# Fitting a helical minibinder to an Hsp20 surface

How do you get helices to grip a surface of strands and loops where oily and polar groups sit side by side? Aromatic rings need covering, yet the charged and hydrogen-bonding groups beside them need partners if they are to give up their water. That is the problem posed by our target, an Hsp20/alpha crystallin family protein from Candidatus Lokiarchaeota.

Here is the target: MALVENEKSKAMQESKTKEEQDEVYYRVFPDMRRRINYEDKKIFIEVSLPGVKKENITLKVLPTWFHLIGRRGHMEYSANQAFGAEVVPEKTKAKYDNGLLEITAYIRDPMDDAKEISL

And here is our starting minibinder, 67 residues long: SREFEERLIEEFIEFFRDMQRIAGRGGREAKRQELRVMYEILREQIQDPEVRRELRRLYEEFQRFLQ

Predicted starting complex, target first:
Amino acid sequence: MALVENEKSKAMQESKTKEEQDEVYYRVFPDMRRRINYEDKKIFIEVSLPGVKKENITLKVLPTWFHLIGRRGHMEYSANQAFGAEVVPEKTKAKYDNGLLEITAYIRDPMDDAKEISL
Amino acid sequence: SREFEERLIEEFIEFFRDMQRIAGRGGREAKRQELRVMYEILREQIQDPEVRRELRRLYEEFQRFLQ
């Protein structure tokens, strides 16, 4: 009938008919915090993903934002967030422990593109 | 739901605004490529045809701005 947030997701597992059985029924934006350390040129992001197993997390990092998916049964945490500065995707690190994803991103330093010319 | 997907539209707009405020070494072409990747990621998360059309319209507008 009408969509029901949490209880309907659990009930849908047993009432699936056909193609809809593979769909995520709840998509939720996770709680997160961002802190920027300008002196160290680091951005720390903490994302709460309670009950999500590490292997069910997808994290994609681009120069100005990241994409995060974390699935738990028929629930999906989804975040598409800006870092607040340009970062170096290749340096980005992530650690996951007990439902907390900790992302460390490194703000791009213009000198990274500099070339020293030998004389 | 449609409400969740409309929130993704808002996130796309906020991303574009943030990308414009951020100084970068890649210039316009790098921004255009990043915008394309974000569009593709969000499009895969959106099923409602009307919301998908809105995402595409915004994407094309943002790409024109970056020309």
């Amino acid at each position: 009938m009408a969509l029901v947030e949490n209880e309907k997701s659990k009930a849908m597992q047993e009432s699936k008919t056909k193609e809809e059985q593979d769909e995520v029924y709840y998509r939720v934006f996770p709680d997160m915090r961002r802190r920027i350390n300008y002196e160290d040129k680091k951005i720390f992001i903490e994302v709460s993903l309670p009950g999500v197993k590490k292997e069910n997390i997808t994290l994609k990092v681009l120069p100005t934002w990241f994409h995060l998916i974390g699935r738990r049964g028929h629930m999906e945490y989804s975040a598409n967030q800006a870092f607040g500065a340009e970062v170096v995707p290749e340096k980005t690190k992530a650690k996951y422990d007990n439902g907390l994803l900790e992302i460390t991103a490194y703000i791009r330093d213009p000198m990274d593109d500099a070339k020293e010319i030998s004389l | 739901s449609r409400e969740f997907e409309e929130r993704l539209i808002e996130e796309f707009i906020e991303f574009f605004r943030d990308m414009q405020r951020i100084a970068g070494r890649g210039g316009r072409e790098a921004k255009r490529q990043e915008l394309r990747v974000m569009y593709e990621i969000l499009r895969e998360q959106i099923q409602d045809p009307e919301v998908r059309r809105e995402l595409r319209r915004l994407y094309e507008e943002f790409q024109r701005f970056l020309q």

Every structure here, and every verdict on whether binding rises, falls or holds, is computed rather than measured. Mutations are always in the binder, and each mutant is built on and compared with the best design so far, which I call the working design.

## 1. Binder position 47

The short version for arginine in place of Gln47: likely no change in binding. Neither side chain makes a steady contact with the target from this loop position, so the added positive charge seems to have nothing to act on. We keep glutamine.

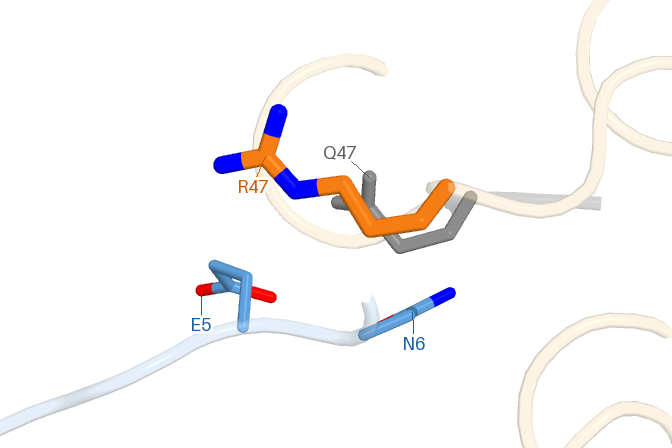
Arginine in place of Gln47, with target Glu5 and Asn6; the old side chain is gray, the new one orange and the target's residues blue. These views use one predicted model apiece and draw its polar contacts as dashes; the description keeps to bonds found in a majority of the models.

## 2. Binder position 5

With aspartate in place of Glu5, the binder ends up with better predicted binding. Both acids reach from the first helix to form a salt bridge with target Arg27, but aspartate is one carbon shorter.

Binder Ser1 now makes a backbone hydrogen bond with that arginine and binder Gln47 rests against it, while binder Leu42 loses touch with target Asn80. Perhaps the shorter bridge lets more of the binder gather around the arginine. Aspartate joins the working design.

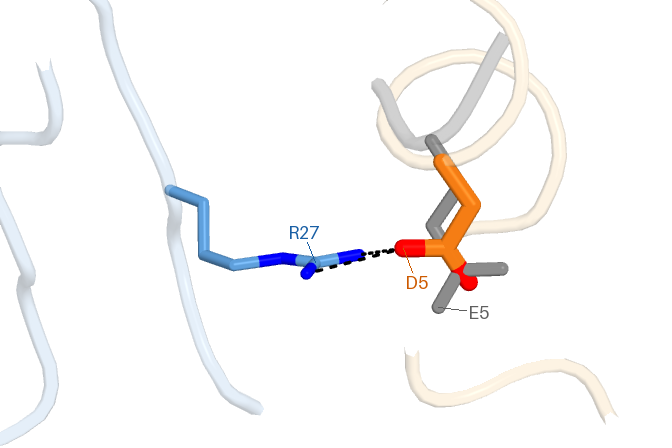
Aspartate in place of Glu5, with target Arg27.

## 3. Binder position 19

The predicted effect of leucine in place of Met19, judged against the working design, is an improvement. Methionine has no lasting target contact from this spot on the first helix, and leucine only grazes target Thr64.

Elsewhere, binder Glu11 and Met38 gain packing on target Trp65 and Leu62 respectively, while binder Phe15 loses target Asn80, Gln81 and Ala82. The less flexible leucine may reseat the helices, but the contacts don't clearly explain the gain. We carry it forward.

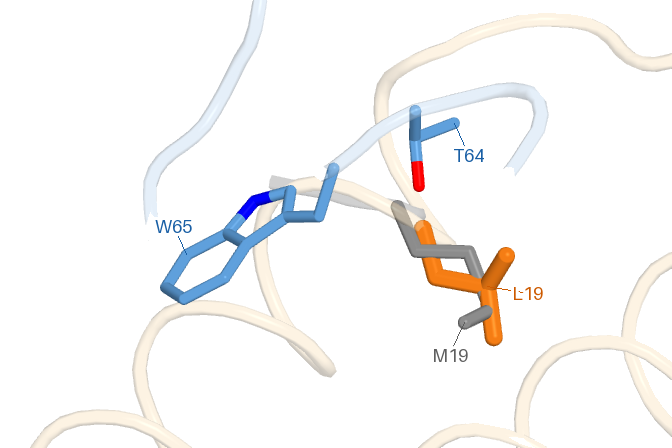
Leucine in place of Met19, with target Thr64 and Trp65.

## 4. Binder positions 18 and 41

When you put serine in place of Asp18 and threonine in place of Ile41, predicted affinity rises. On the first helix, aspartate's hydrogen bond to target Trp65 goes, and serine just brushes target Ala82 and Gly84. On the second, position 41 stays against target His67 but trades target Lys60 for Trp65.

Binder Leu8 and Glu11 also settle onto target Phe29, and Glu11 gains a hydrogen bond to the backbone of target Asn80, though some other packing is lost. Smaller side chains may allow a closer fit, but we can't divide the credit. Both mutations stay.

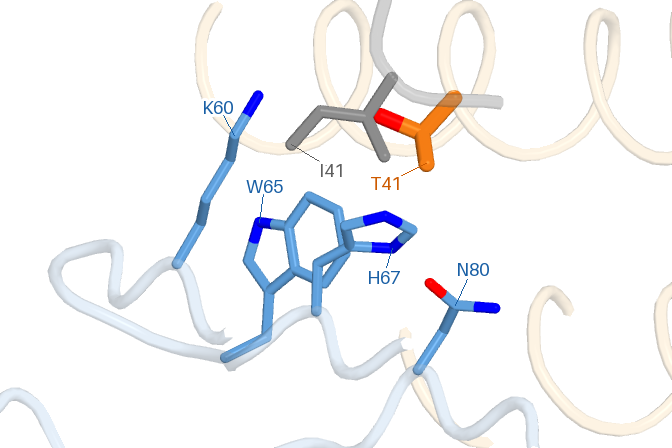
Threonine in place of Ile41, with target Lys60, Trp65, His67 and Asn80.

## 5. Binder positions 25 and 34

All told, the mutant with leucine in place of Arg25 and glutamine in place of Glu34 is predicted to bind more weakly. In the loop, arginine has a salt bridge to target Asp113, a backbone hydrogen bond with Glu86 and packing against Arg108. Leucine exchanges these for packing on target Thr64 and Glu86.

On the second helix, glutamine keeps glutamate's hydrogen bonds to target Thr64, although a neutral amide may make them weaker. Either mutation could be responsible, and we keep neither.

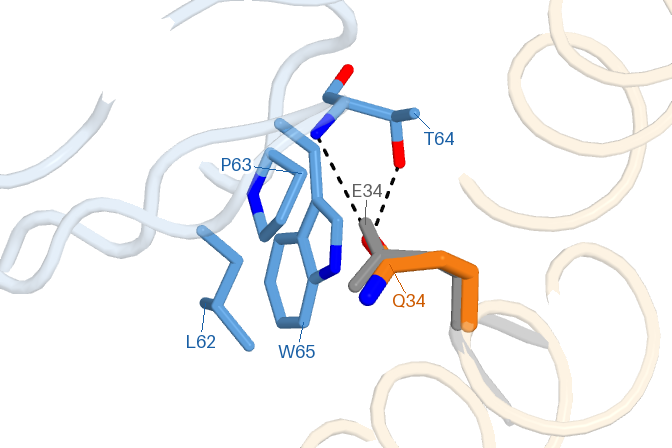
Glutamine in place of Glu34, with target Leu62, Pro63, Thr64 and Trp65.

## 6. Binder positions 4 and 34

Modelling histidine in place of Phe4 and asparagine in place of Glu34 suggests far poorer binding. This mutant can't be placed reliably on the target, so we must reason from the old contacts.

Binder Phe4, on the first helix, covers target Arg27, Val28 and Phe29, and histidine is smaller and more polar. Binder Glu34 hydrogen-bonds to both backbone and side chain of target Thr64, which asparagine may be too short to reach. We drop both.

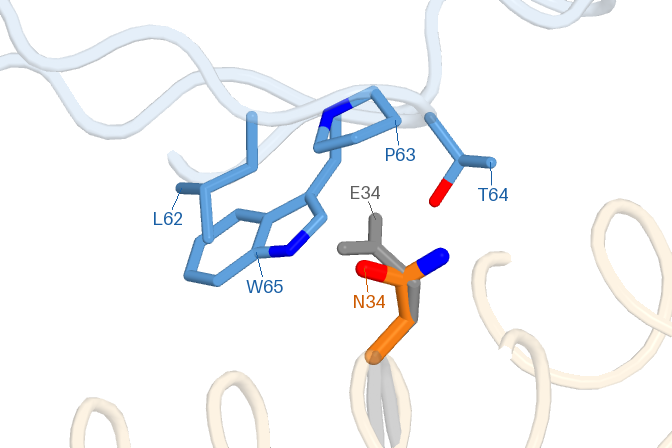
Asparagine in place of Glu34, laid onto the earlier design's pose, with target Leu62, Pro63, Thr64 and Trp65.

## 7. Binder positions 7 and 22

The short version for valine in place of Arg7 and lysine in place of Ile22: likely much worse binding. Valine still touches target Phe29, but binder Leu8 and Glu11 come off that ring, and Glu11 loses its bond to the backbone of target Asn80. In the loop, lysine keeps target Thr64 but exchanges Gly84 and Ala85 for Glu86.

Valine is a poor helix former, and lysine brings charge to a spot that held a hydrocarbon. Either might unsettle the fit, and both are discarded.

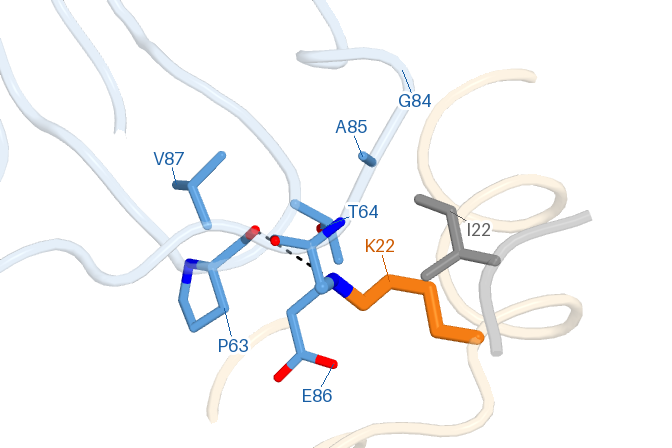
Lysine in place of Ile22, with target Thr64, Gly84, Ala85 and Glu86.

## 8. Binder positions 7 and 34

As for leucine in place of Arg7 and tryptophan in place of Glu34, the binder ends up far worse in predicted binding. No trustworthy bound arrangement emerges. Leucine could plausibly take over arginine's packing on target Phe29, whereas a bulky indole can't accept hydrogen bonds from target Thr64 as glutamate can. I suspect the tryptophan, though the pair doesn't isolate it. Neither is kept.

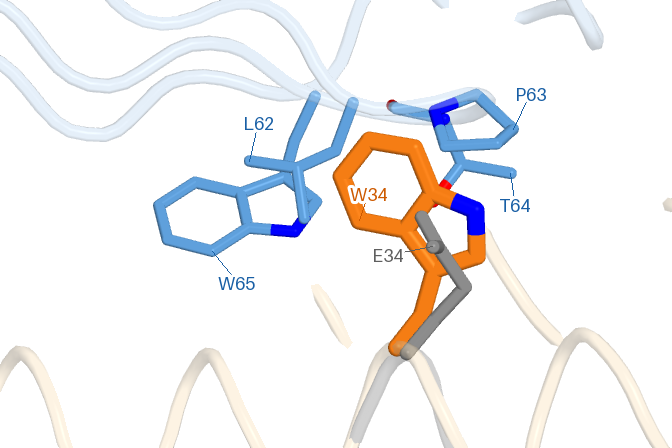
Tryptophan in place of Glu34, laid onto the earlier design's pose, with target Leu62, Pro63, Thr64 and Trp65.

## 9. Binder position 15

The computed effect of methionine in place of Phe15 on binding is neutral. From the first helix, phenylalanine lies against target Trp65; flexible methionine does too, and also reaches Asn80, Gln81 and Ala82.

Binder Glu34 gains packing on target Trp65, but binder Val37 loses it, and binder Met38 leaves target Asn80. Gains and losses may cancel. The working design is unchanged.

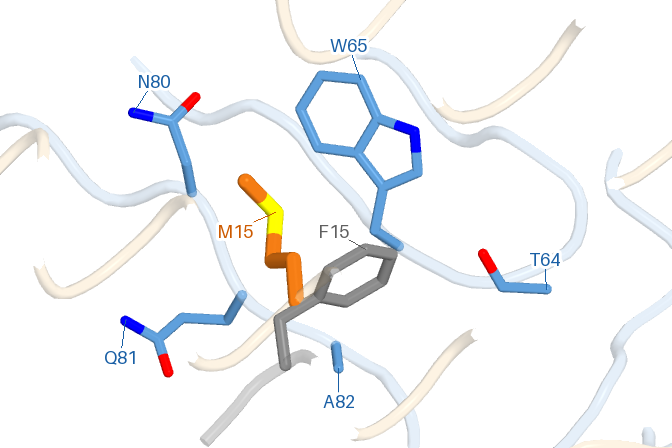
Methionine in place of Phe15, with target Trp65, Asn80, Gln81 and Ala82.

## 10. Binder positions 7 and 41

When you put glutamine in place of Arg7 and phenylalanine in place of Thr41, predicted affinity falls sharply. Both positions keep their target partners: Phe29 for the first, Trp65 and His67 for the second.

But look one helical turn either side of position 41. Binder Val37 leaves target Trp65, and binder Gln45 loses its hydrogen bonds with target Arg27 and Ser78. The large ring may wedge the second helix away, despite some new contacts elsewhere. We set both aside.

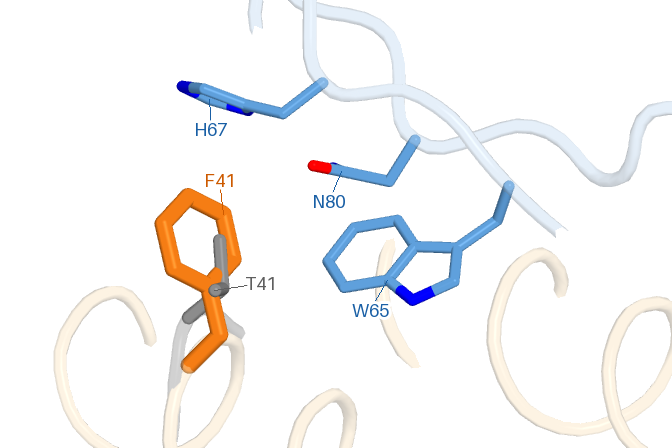
Phenylalanine in place of Thr41, with target Trp65, His67 and Asn80.

## 11. Binder positions 15 and 24

All told, the mutant with methionine in place of Phe15 and valine in place of Gly24 is expected to bind more strongly. Methionine again spreads from target Trp65 onto Asn80, Gln81 and Ala82. In the loop, glycine hardly reaches target Glu86, while valine packs against it and may stiffen the backbone.

Methionine alone is neutral on this same working design, so valine appears to make the difference, by itself or together with methionine. Both go forward.

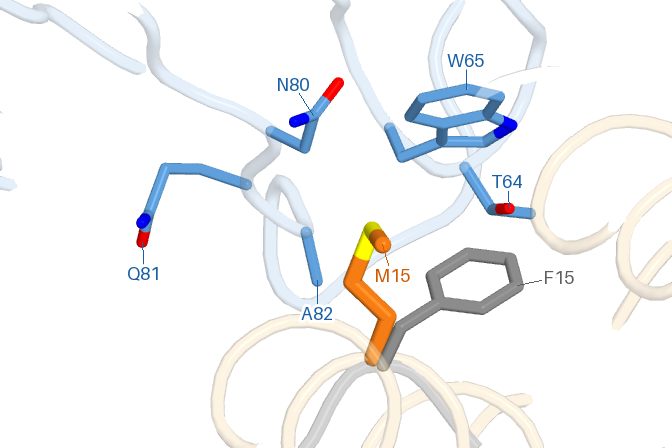
Methionine in place of Phe15, with target Thr64, Trp65, Asn80, Gln81 and Ala82.

## 12. Binder positions 25 and 47

Modelling tryptophan in place of both Arg25 and Gln47 suggests essentially unchanged binding. Position 25 keeps its backbone hydrogen bond with target Glu86 and its packing on Arg108 and Asp113. It loses the salt bridge to Asp113, but also the like-charge encounter with Arg108, perhaps an even trade. Position 47 still leans on target Arg27, without its hydrogen bond. We adopt neither.

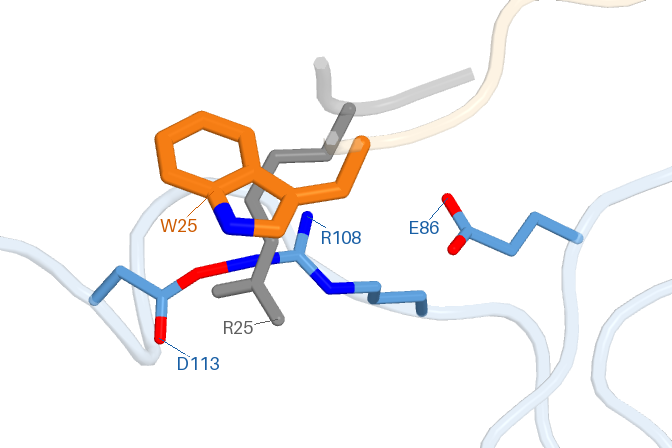
Tryptophan in place of Arg25, with target Glu86, Arg108 and Asp113.

## 13. Binder position 42

The short version for alanine in place of Leu42: likely no change in binding. Leucine reaches target Asn80 from the second helix, and alanine makes no steady contact. That touch between hydrocarbon and a polar residue apparently contributes little. Leucine stays.

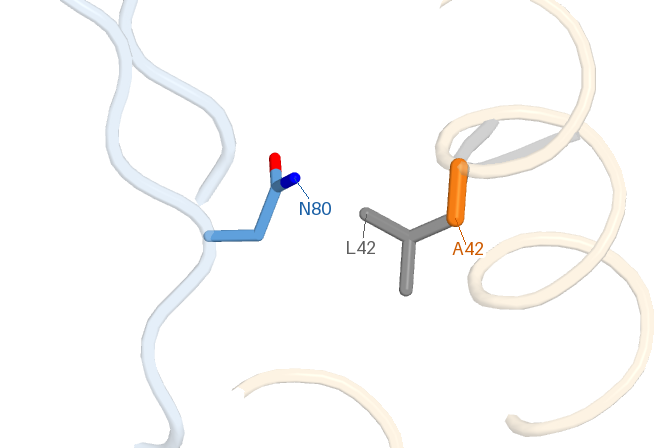
Alanine in place of Leu42, with target Asn80.

## 14. Binder positions 1 and 24

With asparagine in place of Ser1 and leucine in place of Val24, predicted binding ends up about where it was. Position 1 bonds to target Arg27 through backbone, which either residue can supply. Leucine keeps valine's contact with target Glu86 and adds Thr64, to no evident benefit. Neither goes forward.

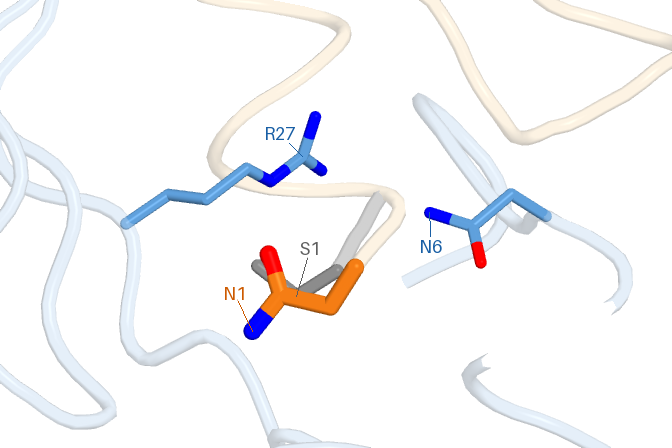
Asparagine in place of Ser1, with target Asn6 and Arg27.

## 15. Binder position 7

Judged against the working design, the predicted effect of glutamine in place of Arg7 is neutral. Both lie against target Phe29, so the charge seems dispensable. This also points to phenylalanine at position 41 as the trouble in mutant 10, although the working design has changed since. We retain arginine.

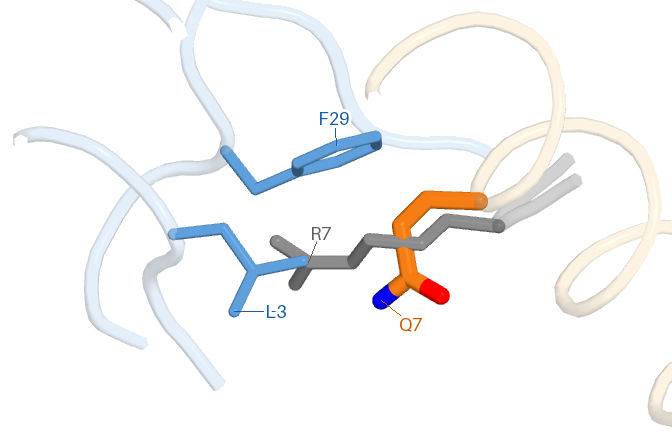
Glutamine in place of Arg7, with target Leu3 and Phe29.

## 16. Binder position 25

When you put alanine in place of Arg25, predicted affinity holds. Alanine loses target Asp113 but keeps the backbone bond with Glu86 and touches Arg108 without charge repulsion.

So the lost salt bridge probably doesn't explain mutant 5. Its glutamine at position 34, or its leucine's loss of the backbone bond, is the likelier cause. Arginine remains.

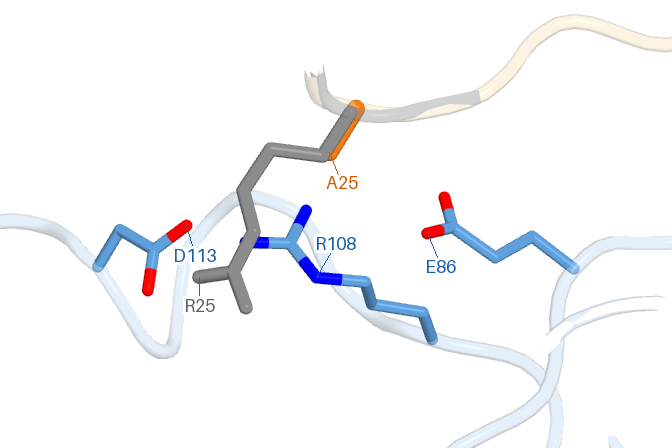
Alanine in place of Arg25, with target Glu86, Arg108 and Asp113.

## 17. Binder positions 41 and 65

All told, the mutant with isoleucine in place of Thr41 and alanine in place of Phe65 is predicted to bind about the same. Isoleucine, branched like threonine, keeps target Trp65 and His67, though binder Val37 slips off that tryptophan. Binder position 65, on the third helix, has no steady target contact either way. Threonine's hydroxyl therefore looks inessential. We take neither mutation.

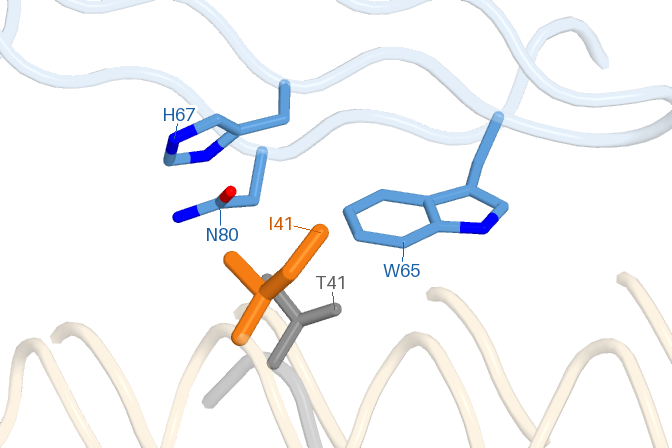
Isoleucine in place of Thr41, with target Trp65, His67 and Asn80.

## 18. Binder position 42

Modelling histidine in place of Leu42 suggests unchanged binding. Histidine rests on target Asn80 as leucine does. Binder Glu11 and Met15 lose contact with target Gln81, and Glu11 with target Phe29, at no apparent cost. As with alanine, this position seems tolerant. We keep leucine.

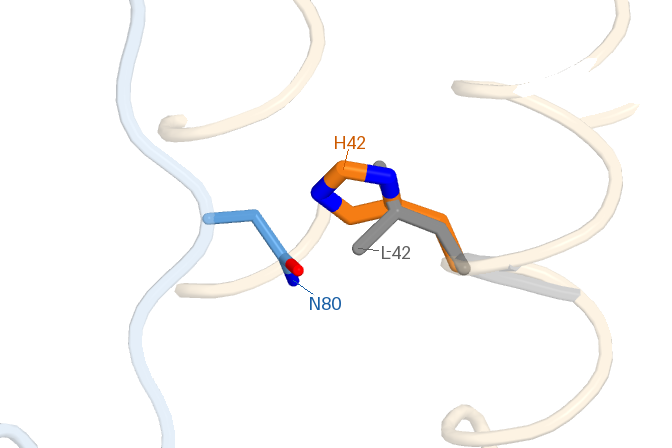
Histidine in place of Leu42, with target Asn80.

## The resulting design

The best design overall is mutant 11: SREFDERLIEEFIEMFRSLQRIAVRGGREAKRQELRVMYETLREQIQDPEVRRELRRLYEEFQRFLQ

It carries aspartate in place of Glu5, methionine in place of Phe15, serine in place of Asp18, leucine in place of Met19, valine in place of Gly24 and threonine in place of Ile41. Its predicted binding is far better than the starting design's, and its interface is modelled with confidence.

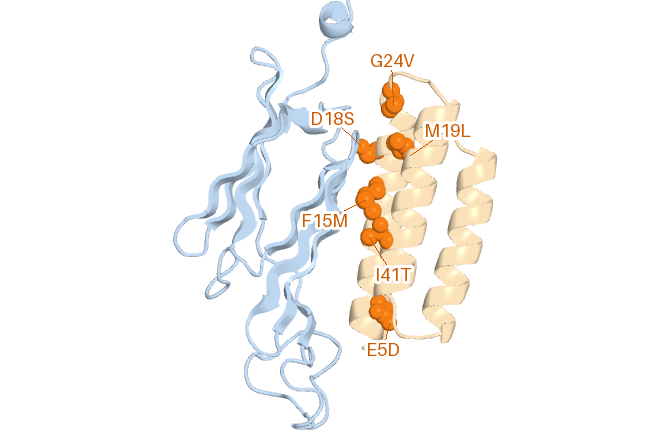
The whole final complex, target pale blue and binder pale orange, with side chains that differ from the start as orange spheres.

## What this target wants

Along the binder's first helix, the predictions favor a short acid at position 5, paired with target Arg27, and leucine at 19. In the preferred model, binder Phe4, Arg7, Leu8 and Glu11 cover target Phe29, while binder Glu11 and Gln45 hydrogen-bond to the target's strands around Asn80.

Around target Trp65, they favor methionine or phenylalanine at binder position 15, nonpolar packing from 37 and 38, and a modest branched residue at 41. Against the target's loops, they favor binder Glu34 bonded to target Thr64, aliphatic side chains at binder positions 22 and 24, and a backbone bond from 25 to target Glu86. Binder positions 25, 42 and 47 accept quite different side chains.

And what should you avoid? Every mutant that replaces binder Glu34 has poorer predicted binding, as do those with a large ring at 41, lysine at 22 or histidine at 4. Each carries a second mutation, so the individual blame is inferred. Still, the predictions favor keeping that glutamate, keeping 4 and 22 hydrophobic, and leaving 41 uncrowded.